# Minibinder interface review: a putative restriction endonuclease domain

The target is a putative restriction endonuclease domain-containing protein from Cyanobacteriota.

Target sequence: MFSIEEKSLSFEEYLNYDNGDDFSYELVEGKLELMNPPTLLHLLISKFLEEIFGQQIKADNLSLVCLQGAGIRTGVNKSRIPDLAIFPLSILQSQLDRSAVFETPPQLVVEIVSPESRKRDYRYKRSEYAALGIPEYWIIDPQNQIITILQWDEGLYEERVFQGKEMIISQQFSKLTLTVEQIFNQPLQ

Starting binder: MSDDDDSPAAREKRRRGTKAFIEIFKDELEQGVTVEELLEFLELLNEDAPKYKDAKAWLEERL

Predicted starting complex, target first:
């Protein structure tokens, strides 16, 4: 049986946290929040998108890197671990042998949601990412077969919903040719 | 390049963005984060960001 401490952690205490288990935690208002294991569909979509972003980055010689499972400090005592984050390649000049929890905001973040996490991803994380000025935020909803893309503008996100055979429009990846249907179907092939 | 789009729509959008930042700061303060800690965190993110100007001033009044 696993027990989580009730006391608040500073961000520095979070970076050094080790209770001897192999689970991953987000820091939410100084409290550790256990991340649920992903479903197989979640993993397949995440893997597919990482490959697509990697291919586009290489094809266009972009100085970017796409990471799975990287942490982002989103407040004084807040840290999130999005499914994917795309950073400037310059993060490779930092501490390669240290925990991958970055205080430099990424250019693009992806969250793949479940019914239970939908409010968190559409409301709470949206506000946190907007406060960091992250230019683009993707919310991928496999149950409803929709993708919401949020573009940062003057402190708030302007959202656009894509579905079916619509082509994704990304400002961070303006040459990307990818439909919603591909995101939900090609990972299964 | 003009950073000061003065249209009524642009001013309203900036006002709403500032309000959103202030609500986030209020939530952090309610959770026991100090004004000093929050100002230090903002310096880590983007020292030159005009987007925080009014919201940062709101924090500084509370030092």
């Amino acid at each position: 049986m696993f027990s989580i401490e009730e006391k608040s952690l500073s961000f520095e205490e979070y970076l050094n946290y080790d209770n001897g288990d192999d689970f991953s935690y987000e820091l939410v208002e100084g409290k550790l929040e256990l991340m649920n294991p992903p479903t197989l569909l979640h993993l397949l979509i995440s893997k597919f998108l990482e490959e697509i972003f990697g291919q586009q980055i290489k094809a266009d010689n972009l100085s970017l890197v796409c990471l799975q499972g990287a942490g982002i400090r989103t407040g004084v005592n807040k840290s999130r671990i999005p499914d994917l984050a795309i950073f400037p390649l310059s993060i490779l000049q930092s501490q390669l042998d240290r925990s991958a929890v970055f205080e430099t905001p990424p250019q693009l973040v992806v969250e793949i949601v479940s019914p239970e996490s939908r409010k968190r991803d559409y409301r709470y994380k949206r506000s946190e990412y907007a406060a960091l000025g992250i230019p683009e935020y993707w919310i991928i909803d496999p149950q409803n077969q929709i993708i919401t893309i949020l573009q940062w503008d003057e402190g708030l996100y302007e959202e656009r919903v894509f579905q079916g055979k619509e082509m994704i429009i990304s400002q961070q990846f303006s040459k990307l040719t990818l439909t919603v249907e591909q995101i939900f179907n090609q990972p299964l092939q | 390049m003009s950073d000061d789009d003065d249209s009524p729509a642009a001013r309203e959008k900036r006002r709403r963005g500032t309000k959103a930042f202030i609500e986030i700061f209020k939530d952090e303060l309610e959770q026991g984060v100090t004004v000093e800690e929050l100002l230090e965190f903002l310096e880590l993110l983007n020292e030159d960001a005009p987007k925080y100007k009014d919201a940062k001033a709101w924090l500084e009044e509370r030092l």

All structures and binding outcomes here are computed predictions, not measurements.

## The faces toward Ala131 and Glu154

The first mutant changed binder isoleucine 24 to asparagine and lysine 51 to glutamine. Ile24, in the first helix, had rested on target Ser127, and Lys51, in the third, on target Trp152. The calculation favored the pair, which became the running best. Asn24 lay against target Ala131, while Gln51 met target Glu154 and Gly155 and hydrogen-bonded to the Glu154 backbone. Binder Glu28 also gained contacts along target Gly75 to Asn77. Better polar pairing may have helped, though neither replacement was isolated.

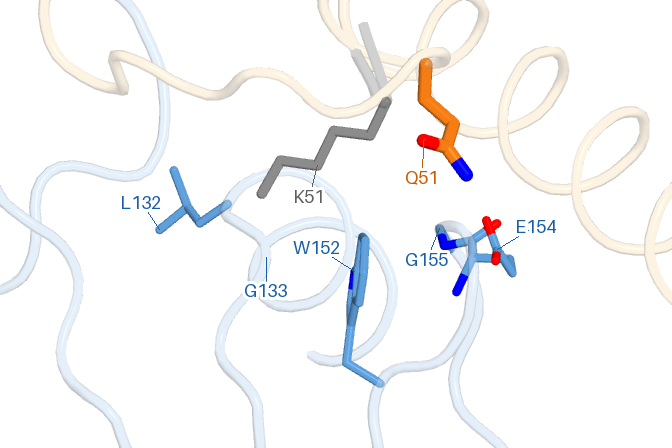
Lysine 51 to glutamine near target Trp152, Glu154 and Gly155, with the old side chain gray, the new one orange and target residues blue. Throughout, dashed lines are the polar contacts of just the one model drawn; some don't hold up in repeat predictions, and the text doesn't count them.

Next came phenylalanine 21 to leucine, against target Ala131, and second-helix glutamate 37 to glutamine, against target Val76. This mutant was also favored, and both replacements were carried forward. Each kept its partner, while binder Tyr52 settled onto target Ala131 and Trp152, and Gln51 gained a further hydrogen bond to Glu154. The smaller leucine may have allowed closer seating, or neutral glutamine may have suited the hydrophobic valine.

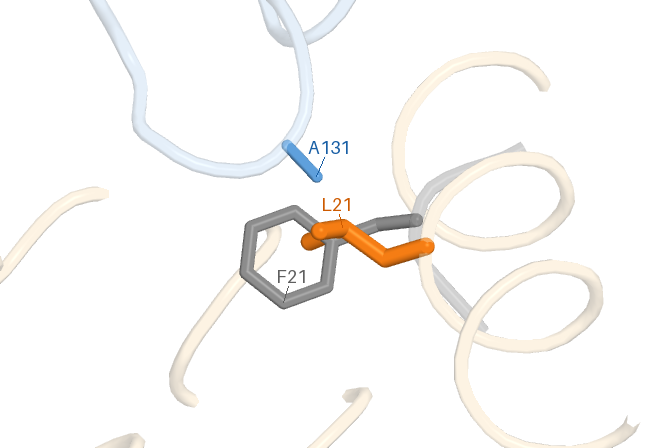
Phenylalanine 21 to leucine beside target Ala131.

## Around the Val76 loop and the Glu154 turn

Glutamate 28 to methionine altered a first-helix residue that lay along target Gly75, Val76 and Lys78 and hydrogen-bonded to the Val76 backbone. The calculation strongly disfavored it. No reliable bound arrangement emerged, possibly because methionine cannot reproduce the polar interactions of a carboxylate.

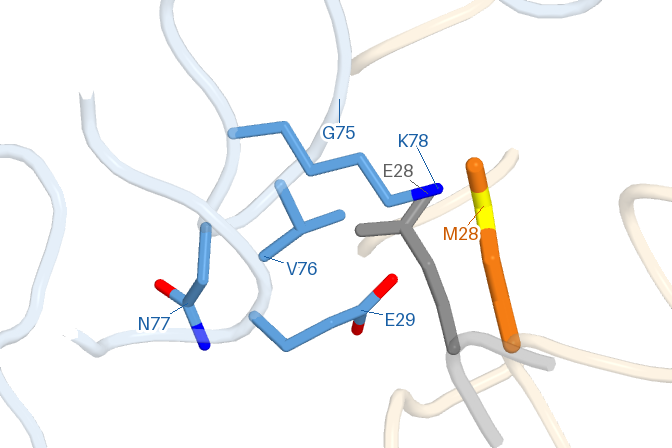
Glutamate 28 to methionine near target Gly75, Val76 and Lys78.

Leucine 21 to alanine and glutamate 28 to alanine shortened the side chains touching target Ala131 and the Val76 loop, respectively. The result was disfavored. Neither alanine kept a consistent hold on the target, and binder Asn24 and Gln51 lost hydrogen bonds to target Ser127 and Glu154. Both alanines were probably too short to reach.

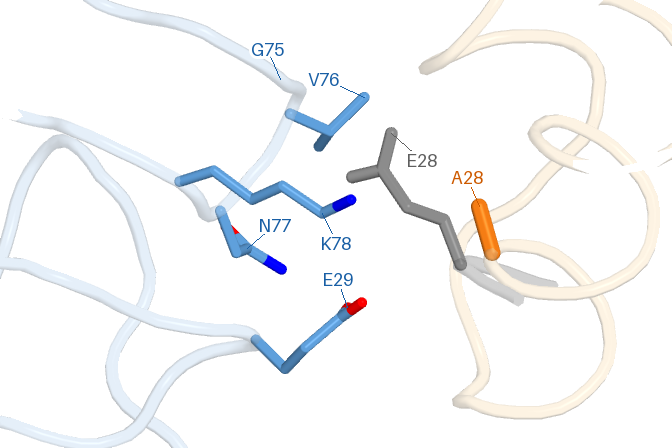
Glutamate 28 to alanine beside target Gly75 through Lys78.

Glycine 17 to proline was paired with glutamine 51 to serine. Gly17 had only grazed target Glu154 to Leu156, whereas Gln51 hydrogen-bonded to Glu154. This combination was heavily disfavored. Pro17 pressed against Glu154 and Gly155, Ser51 lost contact, and binder Lys13 gave up its salt bridge to target Asp153. Proline may have distorted the first helix, although serine's short reach could also have contributed.

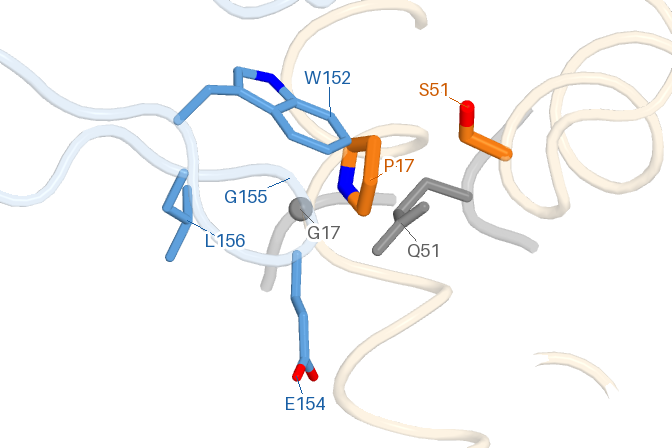
Glycine 17 to proline and glutamine 51 to serine near target Trp152, Glu154, Gly155 and Leu156.

Another mutant combined arginine 14 to lysine with valine 33 to isoleucine. Arg14 had formed a salt bridge with target Glu154, and Val33, in a binder loop, had touched target Val76. The calculation disfavored these conservative replacements. Lys14 stayed near Glu154 without the bridge, and Ile33 stayed on Val76, but binder Glu28 no longer packed against Gly75 and Val76. Either the missing ion pair or the added bulk could account for the decline.

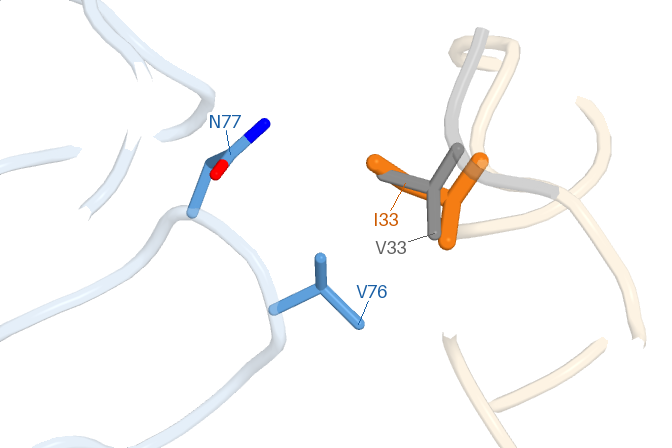
Valine 33 to isoleucine beside target Val76 and Asn77.

## The binder's loops and the interface rim

Glutamate 47 to asparagine changed a loop residue with no lasting target contact. It was favored by the calculation and joined the running best. Asn47 only brushed target Leu132 and Gly133, and binder Leu44 loosened from target Glu103, so the contacts did not explain the gain. Removing a negative charge near an acidic target is one possible reason.

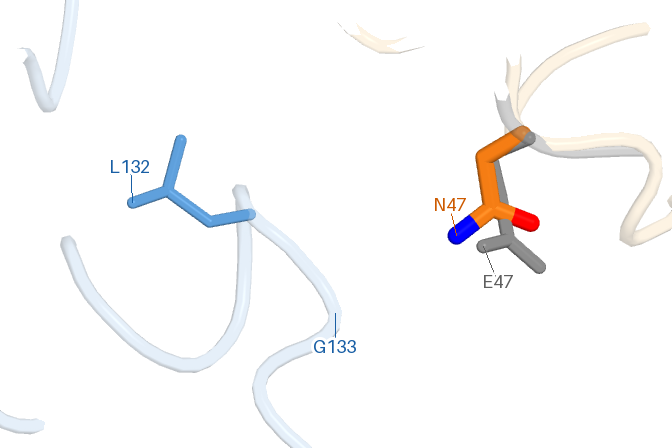
Glutamate 47 to asparagine near target Leu132 and Gly133.

Arginine 14 to asparagine was then tried with alanine 49 to valine. The arginine had paired with target Glu154, and the loop alanine had just reached target Trp152. The mutant was strongly disfavored. Val49 packed against Trp152, but binder Tyr52 lost that contact. Asn14 scarcely reached Glu154, and Lys13 lost its salt bridge to target Glu158. Weaker charge pairing and competition for the tryptophan were both plausible causes.

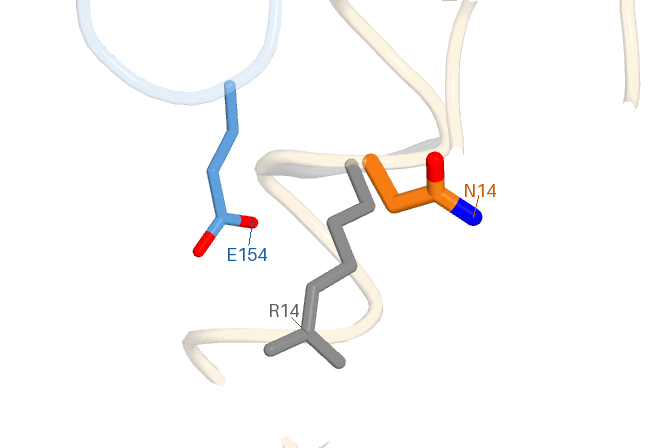
Arginine 14 to asparagine beside target Glu154.

Valine 33 to isoleucine returned, now with asparagine 47 to aspartate, at positions touching target Val76 and skimming target Leu132 and Gly133, respectively. The calculation disfavored the pair. Asp47 lost its light contact and restored a negative charge. Ile33 remained on Val76, and binder Glu28 again lost its packing on Gly75 and Val76. That repetition suggested crowding by isoleucine, though it was never tested alone.

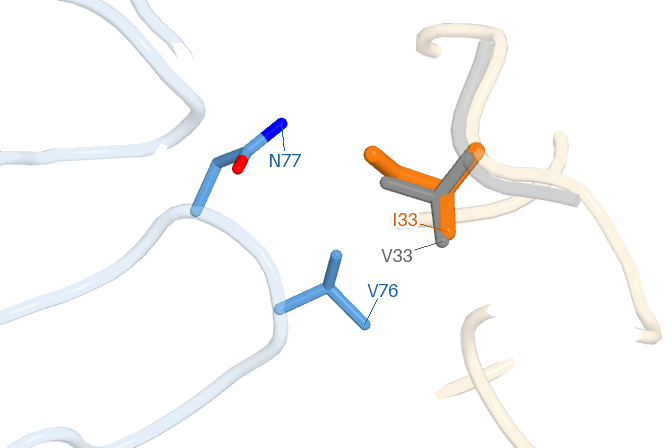
Valine 33 to isoleucine next to target Val76 and Asn77.

Leucine 44 to valine trimmed a second-helix residue in faint contact with target Arg73 and Glu103. The calculation was essentially indifferent, and leucine stayed. Val44 rested on Glu103, a peripheral contact that apparently mattered little.

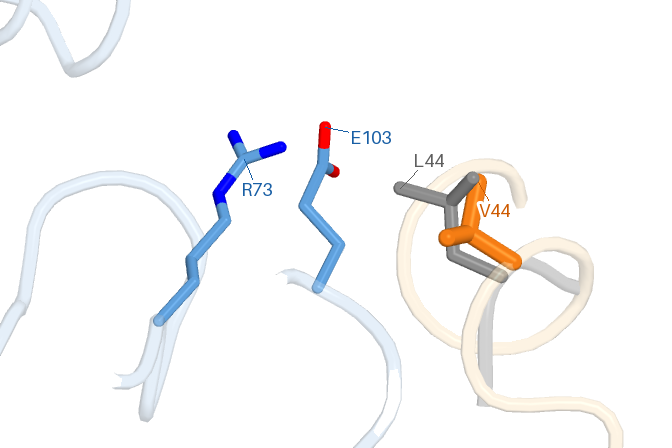
Leucine 44 to valine near target Arg73 and Glu103.

Glutamine 51 to leucine replaced the residue that touched target Gly155 and hydrogen-bonded to target Glu154. The predicted outcome was about the same, so glutamine was kept. Leu51 lay on target Trp152 instead, while binder Tyr52 lost its packing on target Ala131. Hydrophobic contact seemingly compensated for the lost hydrogen bonds.

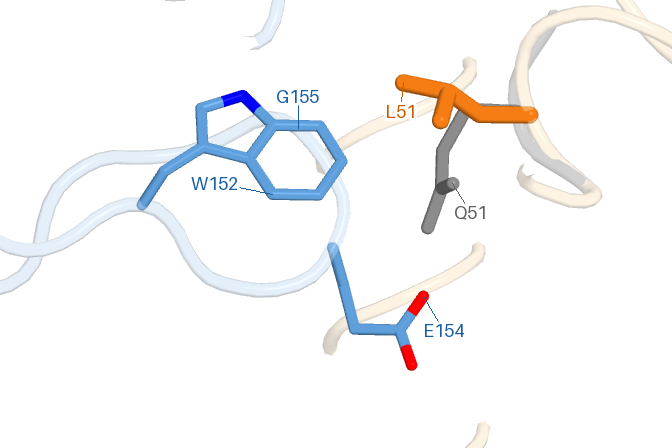
Glutamine 51 to leucine near target Trp152, Glu154 and Gly155.

## The surface from Val76 to Trp152

Glutamine 31 to isoleucine accompanied leucine 45 to methionine. Gln31 had leaned on target Glu29, and Leu45 on target Pro105 and Leu132. Together they were disfavored. Ile31 put a nonpolar group against Glu29, while Met45 kept Leu132 but lost Pro105. Either could have worsened the fit.

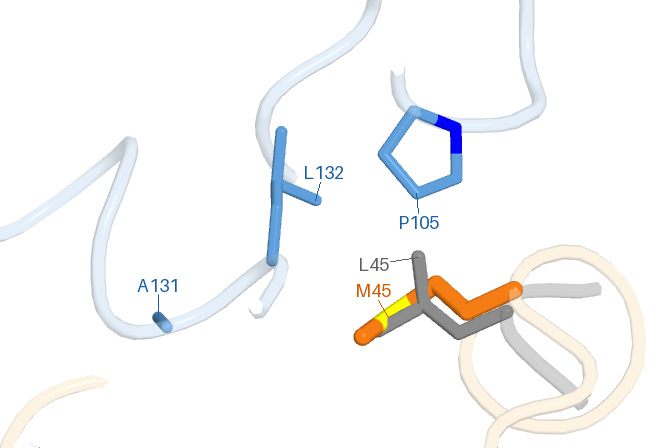
Leucine 45 to methionine near target Pro105 and Leu132.

Glutamate 28 to tyrosine placed an aromatic ring where the carboxylate had engaged the target's Val76 loop. The calculation disfavored it by a wide margin. As with methionine, the binder could not be placed with confidence, suggesting that a hydroxyl on a ring was no substitute for glutamate.

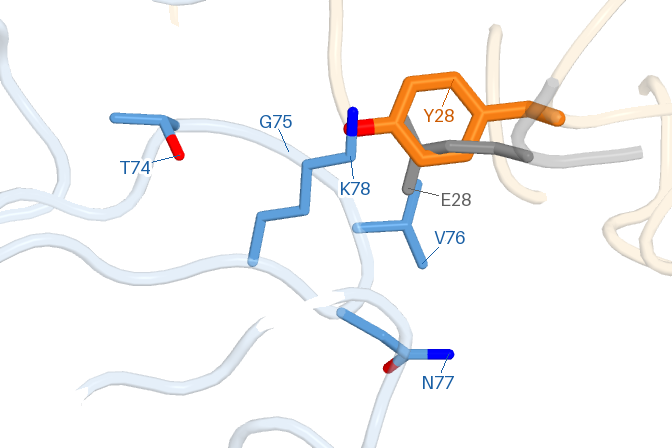
Glutamate 28 to tyrosine beside target Thr74 through Lys78.

Glutamate 28 to tryptophan changed the same contact with target Gly75, Val76 and Lys78. It too was sharply disfavored. Trp28 touched only Gly75, and binder Leu38 came away from Val76. Bulk may have hurt, but the common feature of every replacement here, including alanine, was loss of the carboxylate.

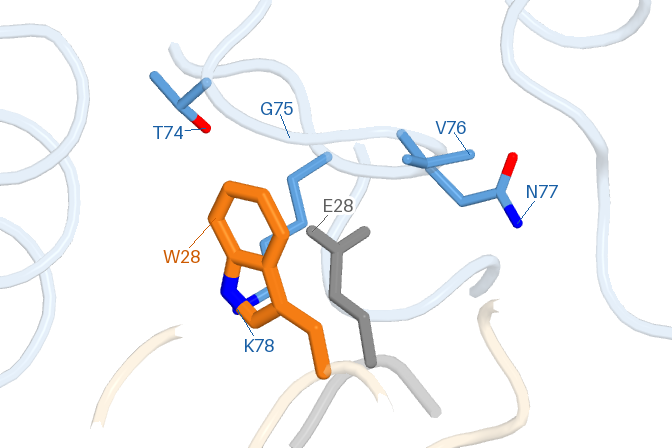
Glutamate 28 to tryptophan beside target Thr74 through Lys78.

Glutamine 37 to lysine was combined with phenylalanine 41 to leucine. Gln37 had touched target Val76, while Phe41 had spanned target Arg73 through Val76 and Leu132. This mutant was disfavored by the calculation. Lys37 stayed on Val76, but Leu41 reached only Gly75. Losing the ring's broad coverage seemed the likelier cause, though the added charge was not tested separately.

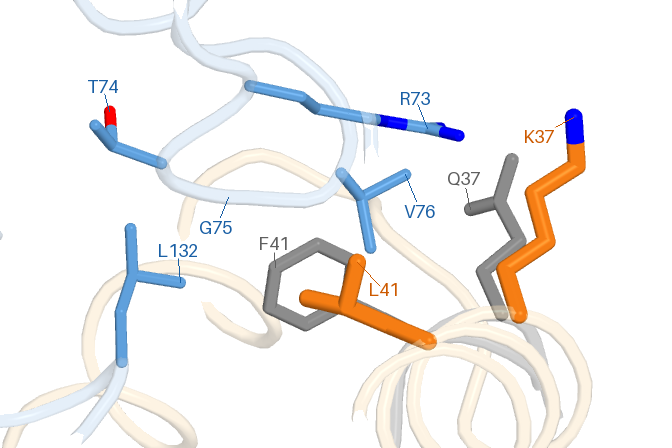
Phenylalanine 41 to leucine and glutamine 37 to lysine near target Arg73 through Val76 and Leu132.

Leucine 21 to tryptophan came with tyrosine 52 to leucine. Both original residues had touched target Ala131, and Tyr52 had also packed on target Trp152 and hydrogen-bonded to the backbone of Ala131 and Gly133. The calculation strongly disfavored the combination. Trp21 stayed on Ala131, but Leu52 lost contact, binder Arg14 left target Glu154, and Leu45 left target Pro105. The missing tyrosine anchor, the oversized tryptophan, or both probably unseated the helices.

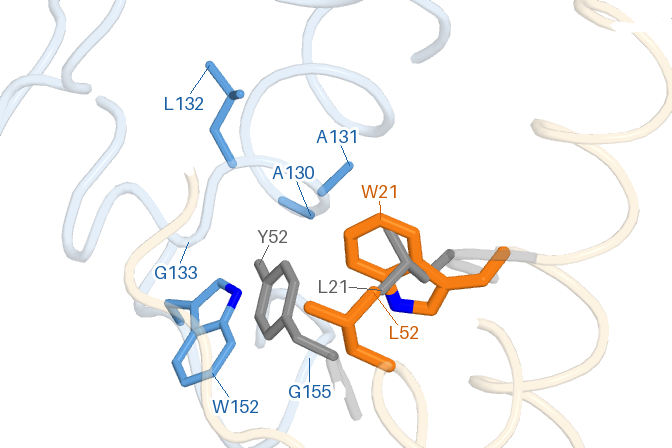
Tyrosine 52 to leucine and leucine 21 to tryptophan near target Ala131, Gly133 and Trp152.

## The complete interface

The best design overall carried Leu21, Asn24, Gln37, Asn47 and Gln51. The calculation favored it greatly over the starting binder and modelled its interface with confidence.

Final binder: MSDDDDSPAAREKRRRGTKALIENFKDELEQGVTVEQLLEFLELLNNDAPQYKDAKAWLEERL

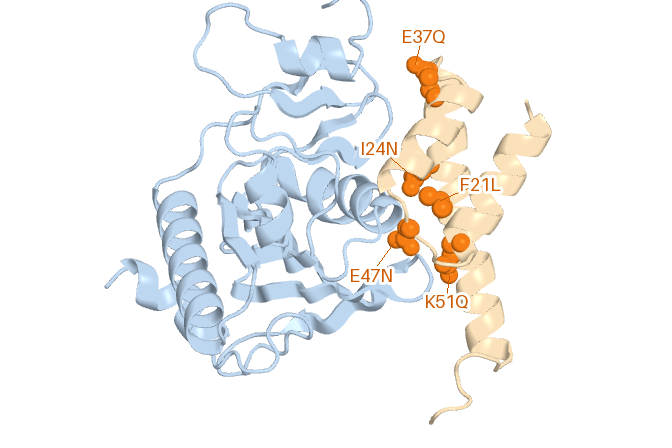
The final complex, with the target pale blue, the binder pale orange and side chains that differ from the start as orange spheres.

The predictions favor glutamate at binder position 28, against the target's Val76 loop, and this was the clearest preference among single replacements. Evidence from paired replacements also favors a broad aromatic at 41, leucine at 45 across target Pro105 and Leu132, and tyrosine at 52 to pack on Trp152 and bond to the target backbone. Lys13 and Arg14 supply positive charge for target Asp153, Glu154 and Glu158.

The favored design has a medium hydrophobic side chain at 21 on target Ala131, asparagine at 24 bonding to target Ser127, and neutral amides at 37 and 47. Position 44 tolerates valine, and 51 accepts glutamine or leucine. The predictions argue against nonpolar or aromatic residues at 28 and negative charge at 47. Less certainly, they discourage proline at 17, extra bulk at 21, 33 or 49, and shorter side chains at 14, 41 or 52.